# Mutating a nanobody against CbiX

The target was the cobalamin (vitamin B12) biosynthesis protein CbiX from Kyrpidia.

Target sequence: MAGTAVLLIGHGSQLQTAAEDMYRVMDDLKRSGRWDIVEAAFLEITPPSIPEGIERCINQGAGRVVIVPYFLHLGKHVLRDLPRIIEEAGRRHPGIQIGLGGHLGYDPRLALIVEERAEQALAAMDTAVG

Starting nanobody, numbered sequentially along the chain: QVQLQESGGGLVQAGGSLRLSCAASGNFSIIVSAGWYRQAPGKERELVAGIDFEGETRYADSVKGRFTISRDNAKNTVYLQMNSLKPEDTAVYYCAVVVLLKDSDGTSLLYWGQGTQVTVSS

Here is the predicted structure of the unmutated complex.
Amino acid sequence: MAGTAVLLIGHGSQLQTAAEDMYRVMDDLKRSGRWDIVEAAFLEITPPSIPEGIERCINQGAGRVVIVPYFLHLGKHVLRDLPRIIEEAGRRHPGIQIGLGGHLGYDPRLALIVEERAEQALAAMDTAVG
Amino acid sequence: QVQLQESGGGLVQAGGSLRLSCAASGNFSIIVSAGWYRQAPGKERELVAGIDFEGETRYADSVKGRFTISRDNAKNTVYLQMNSLKPEDTAVYYCAVVVLLKDSDGTSLLYWGQGTQVTVSS
């Protein structure tokens, strides 16, 4: 039975540290034990490219690849480019199921994160002695 | 659950025309991206024409000026008008669509048609 891969995708950046948070999330997904194959890829600049990321998943035995955009917002380029990339990957690998999950967007857990970050900053402001 | 129904293939003499149709049905909101692909015996499947959700099109160099991709959003159907057909256009033609599923928090899936034979005799 072919496995299922999760492919997290970021924008890519000349700043080498820009993807560190996504890699931490990816490591957490790997440690959860729920996913046999977890890979990362990028729209531009940073390797691997999304086609390369899909290849890595397939080479590890994936029969299904679920792509999840690691973005809070989707731009016009992402909305146009991801479906075209998926079509091309399907052309190259007609036996593989490929799906695109929704981007991060809204989730009530994000409101909790924002509140926590604000409280941490407020606490730091309170301890700052003039 | 999404189904694709391809139609319009067949045998035609060189210089003739055919119109392929790909009708999508099922539990989805819109076709986000679609394309027509073809595969001749002994060759890899290749893109012929593509169209995105805004109607922007792209074509293989070998078919520019002869083929036109279009879509009818009300019918969820993608068309390929093939004019000035040549023997080298002979292939099985496949519709591919990426659809946004209903009630799925933004999930899109890729579906392929079963293929329709186009044969151009000289």

All structures and binding changes here were predicted by computer, and none were measured.

## 1. L109W

The CDR3 mutation L109W seemed to help predicted binding. The original leucine only grazed I98 and G99 on a target strand. Tryptophan lay against both and reached further, to the target's R64, V66 and Q97. Glycine has no side chain, so G99 probably left room for a broad, flat ring to settle against the strands.

Elsewhere, the nanobody's R45 picked up the target's P94, while its S33 and S108 lost their packing with target residues P83 and L100, respectively. This mutant became the baseline.

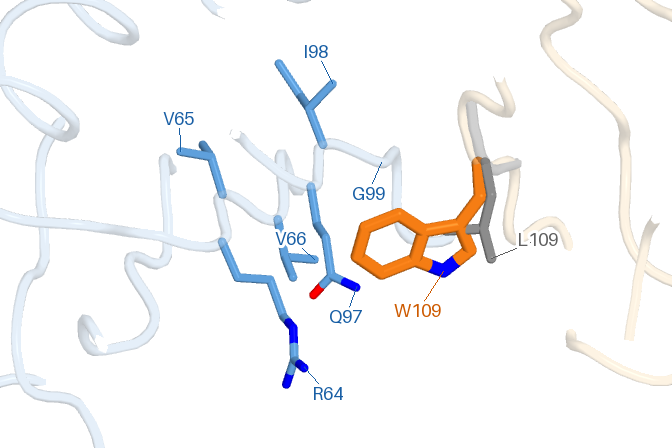
L109W is shown with the old side chain in gray, the new one in orange, and target residues R64, V65, V66, Q97, I98 and G99 in blue. Here and below, any dashes link polar atoms that lie close in one sampled model; the text goes by what most predictions agree on, which may be fewer bonds.

## 2. S108K

Under S108K, also in CDR3, predicted affinity held about steady. The serine's backbone formed a hydrogen bond with the backbone of the target's L100. Lysine kept that bond and added side-chain contact with the same leucine. Its carbon stem can cover a hydrophobic surface, but the cost of bringing a charged tip along may have canceled the benefit. The baseline kept its serine.

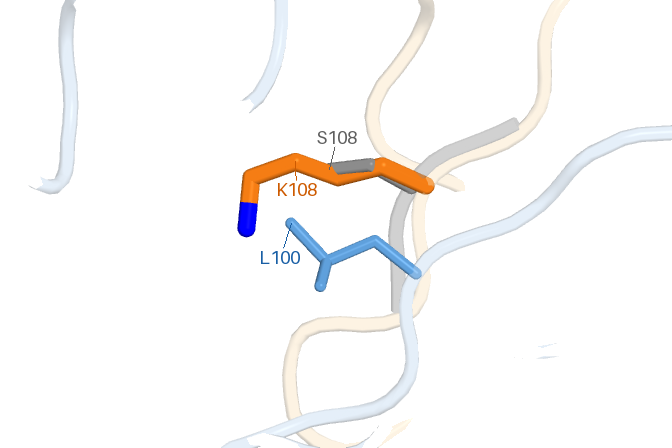
S108K is shown beside the target's L100.

## 3. S108M

The predicted effect of S108M on binding was favorable. Like lysine, methionine preserved the backbone hydrogen bond and rested against the target's L100, a side-chain contact the baseline's serine lacked.

The contacts alone did not separate methionine from lysine, but chemistry offered a likely reason. Both are long and flexible, yet methionine is uncharged, which makes it a more natural neighbor for leucine. S108M joined L109W in the baseline.

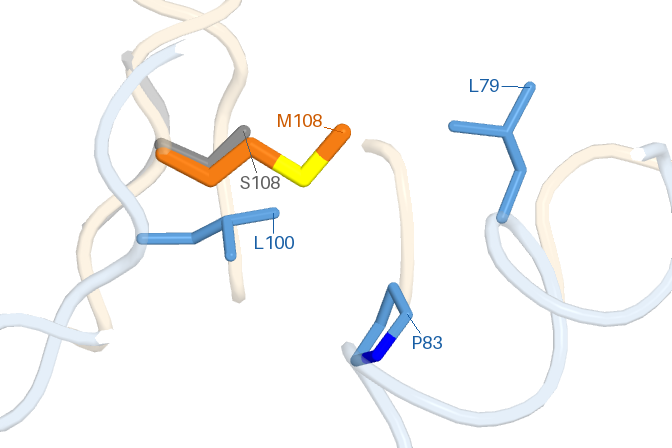
S108M is shown with target residues L79, P83 and L100.

## 4. L110Y

L110Y, in CDR3, appeared to hurt predicted binding badly. The baseline's leucine bridged two parts of the target: its side chain nestled against I86 and E87 on a helix, while its backbone hydrogen-bonded to that of I98 on a strand.

With tyrosine, the nanobody could not be placed reliably on the target, so there were no new contacts to interpret. A long, rigid ring may simply have been too much for the space between helix and strand. The leucine stayed.

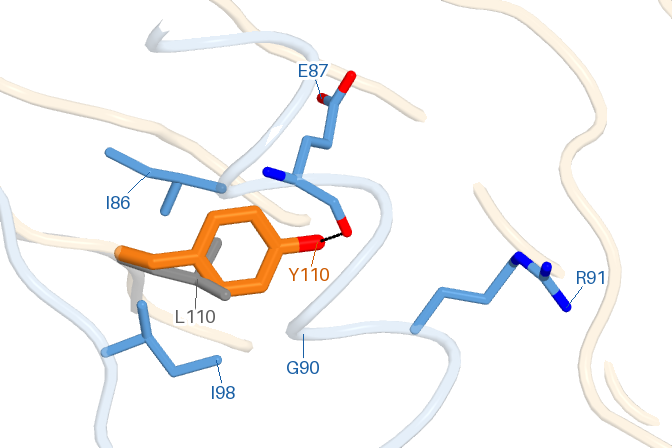
L110Y is shown among target residues I86, E87, G90, R91 and I98.

## 5. S33N, G106L and T107I

With S33N in CDR1 and G106L and T107I in CDR3, computed affinity changed little. The nanobody's G106 and T107 had only skimmed the target's L100, G101 and G102. Leucine at 106 now reached the target's L74 and H103, and isoleucine at 107 leaned on its G101.

Meanwhile, position 33 traded a hydrogen bond to the target's E87 for contact with P83, and the nanobody's V98 lost its hold on that proline. Gains and losses may have balanced, or none may have mattered much. The baseline was unchanged.

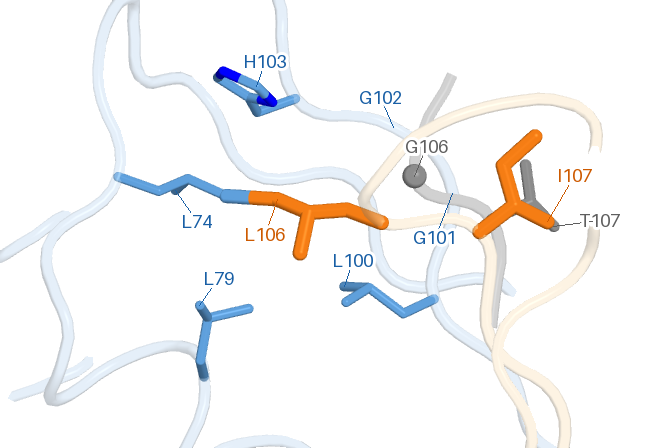
G106L and T107I are shown with target residues L74, L79, L100, G101, G102 and H103.

## 6. G106L

On its own, G106L was neutral for predicted binding. The leucine again found the target's L74, which glycine had not reached, and the nanobody's L110 gained packing with the target's I98. The extra hydrophobic contact brought no clear benefit, perhaps because it came at the price of glycine's backbone flexibility. The mutation was not kept.

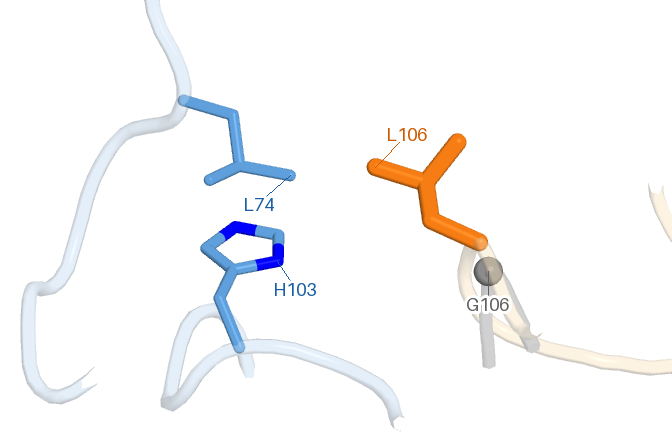
G106L is shown near the target's L74 and H103.

## 7. W109I

W109I seemed to weaken binding in the prediction. Where tryptophan had spread across the target's R64, V66, Q97, I98 and G99, isoleucine only brushed I98 and G99, much as the starting leucine had. Being hydrophobic was apparently not enough at this position, since a short, branched side chain could not span the surface. Tryptophan remained in the baseline.

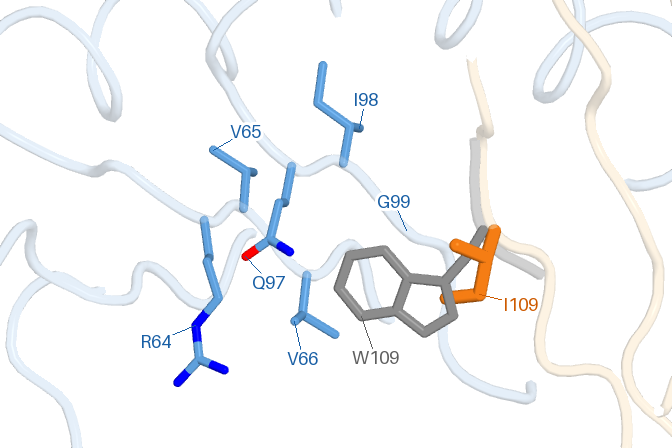
W109I is shown against target residues R64, V65, V66, Q97, I98 and G99.

## 8. F53D, W109E and L110M

Under F53D in CDR2, combined with W109E and L110M in CDR3, predicted affinity fell sharply. No dependable bound arrangement emerged for this mutant.

In the baseline, the nanobody's F53 had no consistent partner, but W109 covered the target's strands and L110 linked strand to helix. Swapping the large ring for a charged glutamate while also altering its neighbor plausibly undermined that anchor, though the loss could not be pinned on any one mutation. All three were dropped.

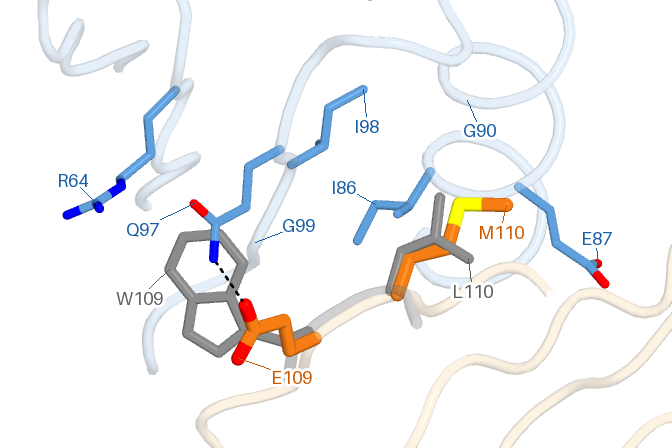
W109E and L110M are shown with target residues R64, I86, E87, G90, Q97, I98 and G99.

## 9. F53V

The modelled effect of F53V on binding was negligible. The nanobody's F53 had touched the target's L79 in the starting design, but it made no lasting contact in the current baseline, and neither did valine. Shrinking a side chain that was doing so little seemed to cost nothing. The baseline kept phenylalanine.

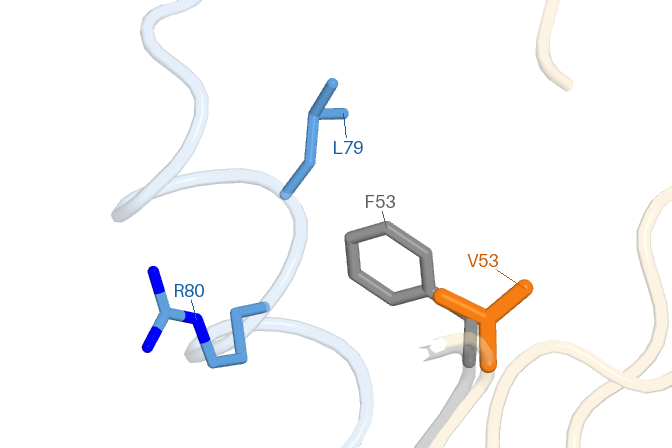
F53V is shown with the target's L79 and R80.

## 10. W109F

W109F appeared to do heavy damage to predicted binding. Phenylalanine still lay along the target's Q97, I98 and G99, but it lost R64 and V66, suggesting that tryptophan's larger double ring was needed to reach the neighboring strand.

The contacts did not explain why phenylalanine fared even worse than isoleucine, which touched less of the target. Either way, a smaller aromatic was no substitute here, and W109 stayed.

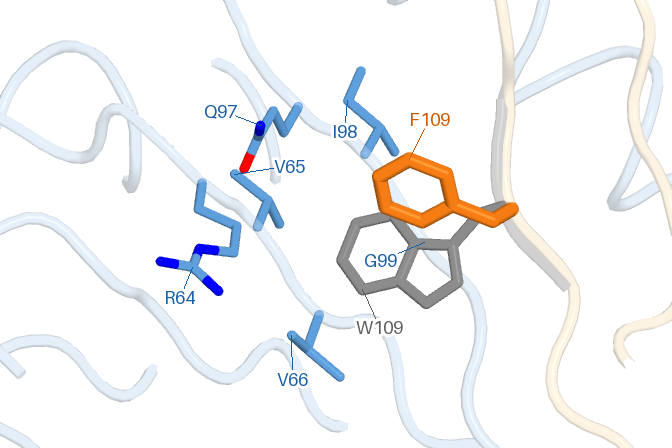
W109F is shown against target residues R64, V65, V66, Q97, I98 and G99.

## 11. V32Y, S33N and V98L

With V32Y and S33N in CDR1 and V98L in CDR3, predicted affinity went up. All three faced the target's helical surface. Tyrosine at 32 kept valine's contact with the target's P83 and added a hydrogen bond to the backbone of its L79. Asparagine at 33 hydrogen-bonded to the target's E87, as serine had, and also pressed against it. Leucine at 98, like the valine before it, sat against the target's P83.

The nanobody's A34 and Y37 both lost hydrogen bonds to the target's E87. Larger side chains may have fitted the helix closely enough to compensate, but no single mutation could be given the credit. All three entered the baseline.

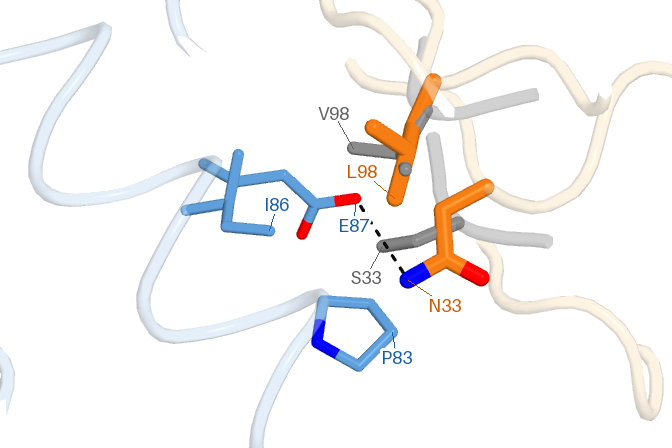
V98L and S33N are shown with target residues P83, I86 and E87.

## 12. Y32F

Y32F was about neutral for computed binding. Removing tyrosine's hydroxyl removed the hydrogen bond to the backbone of the target's L79, but the phenylalanine ring packed with both L79 and P83. The bond therefore looked dispensable as long as a ring covered this part of the helix. The baseline retained tyrosine.

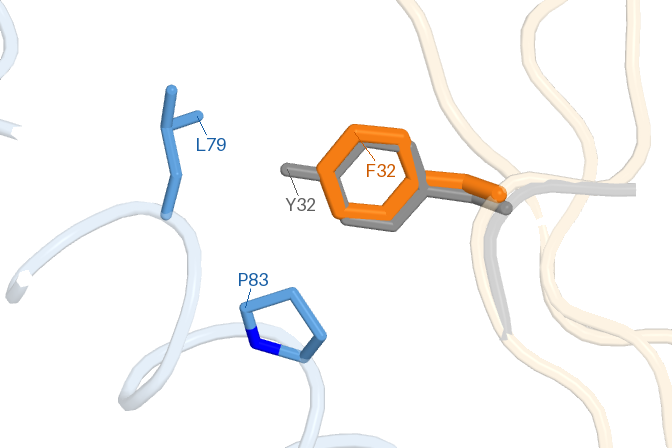
Y32F is shown beside the target's L79 and P83.

## 13. N33I, E56D and W109L

Together, N33I in CDR1, E56D in CDR2 and W109L in CDR3 seemed to hurt predicted binding severely. Isoleucine at 33 could not hydrogen-bond to the target's E87 and instead met its P83 and R84. The nanobody's Y37 gained a hydrogen bond and packing with that glutamate, while its L110 lost touch with it. Neither acidic residue at 56 engaged the target consistently.

At 109, leucine gave up tryptophan's broad coverage for glancing contact with the target's I98 and G99. The earlier single mutants made this a likely contributor, although N33I may have added to the loss. None of these mutations was kept.

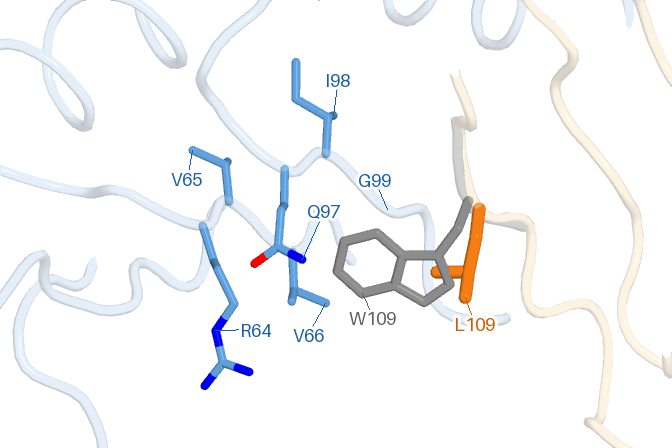
W109L is shown against target residues R64, V65, V66, Q97, I98 and G99.

## 14. A34K, F53L and R58K

Under A34K in CDR1, with F53L and R58K in CDR2, expected affinity dropped steeply. The nanobody's A34 had lightly touched the target's E87, and its F53 had grazed the target's L79 and R80. Its R58 had formed a salt bridge with the target's E87, despite lying near the like-charged R84. None of the replacements held a stable contact.

The disruption spread to other nanobody residues. D52 and E54 lost their salt bridges with the target's R84 and R80, and Y32 lost its hydrogen bond to the target's L79. A bulky lysine at 34 may have pushed the loops off the helix, or lysine at 58 may have failed to reproduce arginine's geometry. The baseline stood.

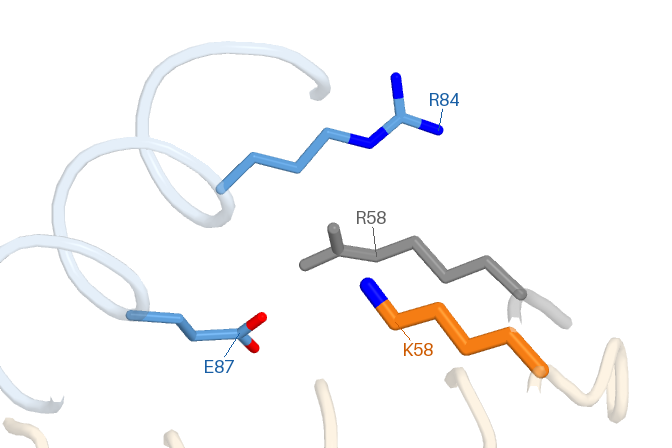
R58K is shown with the target's R84 and E87.

## 15. I30S, Y32V and W109L

The predicted effect of I30S and Y32V in CDR1, plus W109L in CDR3, was strongly unfavorable. Position 30 had no regular partner before or after. Valine at 32 lost the hydrogen bond to the target's L79 and hardly reached P83, while leucine at 109 again only skimmed the target's I98 and G99.

The nanobody's N33 shifted its packing from the target's E87 to P83, and its Y37 regained a hydrogen bond to E87. These adjustments probably could not make up for losing rings on both the helix and the strands. The mutant was set aside.

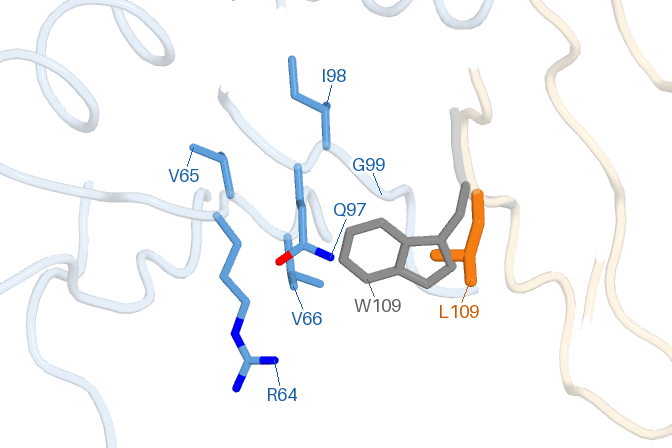
W109L is shown with target residues R64, V65, V66, Q97, I98 and G99.

## 16. I30F

I30F, in CDR1, seemed not to matter for predicted binding. Neither isoleucine nor phenylalanine made persistent contact with the target, so the added ring apparently had nothing to work with. The baseline kept isoleucine.

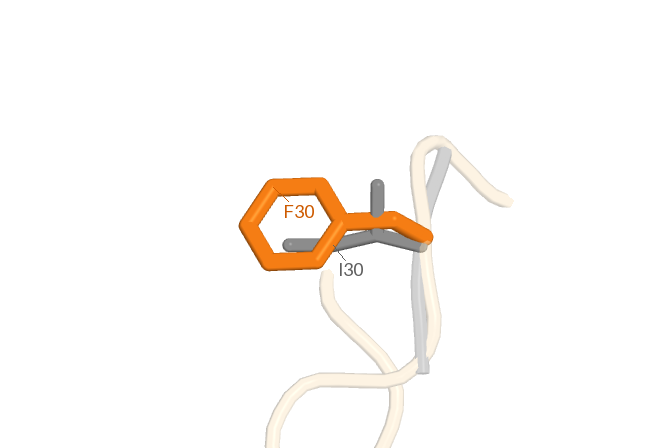
I30F is shown with no target residue close enough to be drawn.

## What the predictions favored

The best design was mutant 11, carrying V32Y, S33N, V98L, S108M and W109L's reverse, the original L109W mutation. Its interface was modelled with confidence, and it was predicted to bind far better than the starting nanobody.

Final sequence: QVQLQESGGGLVQAGGSLRLSCAASGNFSIIYNAGWYRQAPGKERELVAGIDFEGETRYADSVKGRFTISRDNAKNTVYLQMNSLKPEDTAVYYCAVLVLLKDSDGTMWLYWGQGTQVTVSS

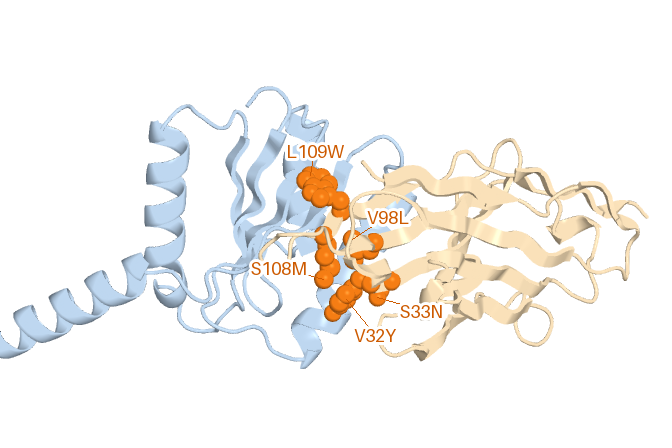
The final complex is shown with the target in pale blue, the nanobody in pale orange, and the side chains that differ from the start as orange spheres.

The predictions favored a CDR3 anchored along the target's strands. Nanobody position 109 needed tryptophan, broad enough to stretch from the target's Q97, I98 and G99 to R64 and V66. Position 108 did best with uncharged methionine against the target's L100, and 110 suited leucine beside the target's I86 and E87. The backbones of 108 and 110 tied this segment to the strand through hydrogen bonds.

On the helical surface, the favored design placed an aromatic at nanobody position 32 and leucine at 98 around the target's P83, with asparagine at 33 bonding to its E87. The nanobody's D52, E54 and R58 formed salt bridges with the target's R84, R80 and E87, respectively. Framework residues Y37, R45 and W112 gathered around the target's R91, though they were never mutated.

The predictions argued against smaller residues at nanobody position 109, tyrosine at 110, and combinations that broke the CDR2 salt bridges. The single mutations tried at 30, 53 and 106 offered little, so added bulk appeared to pay only where its shape and chemistry matched the target surface.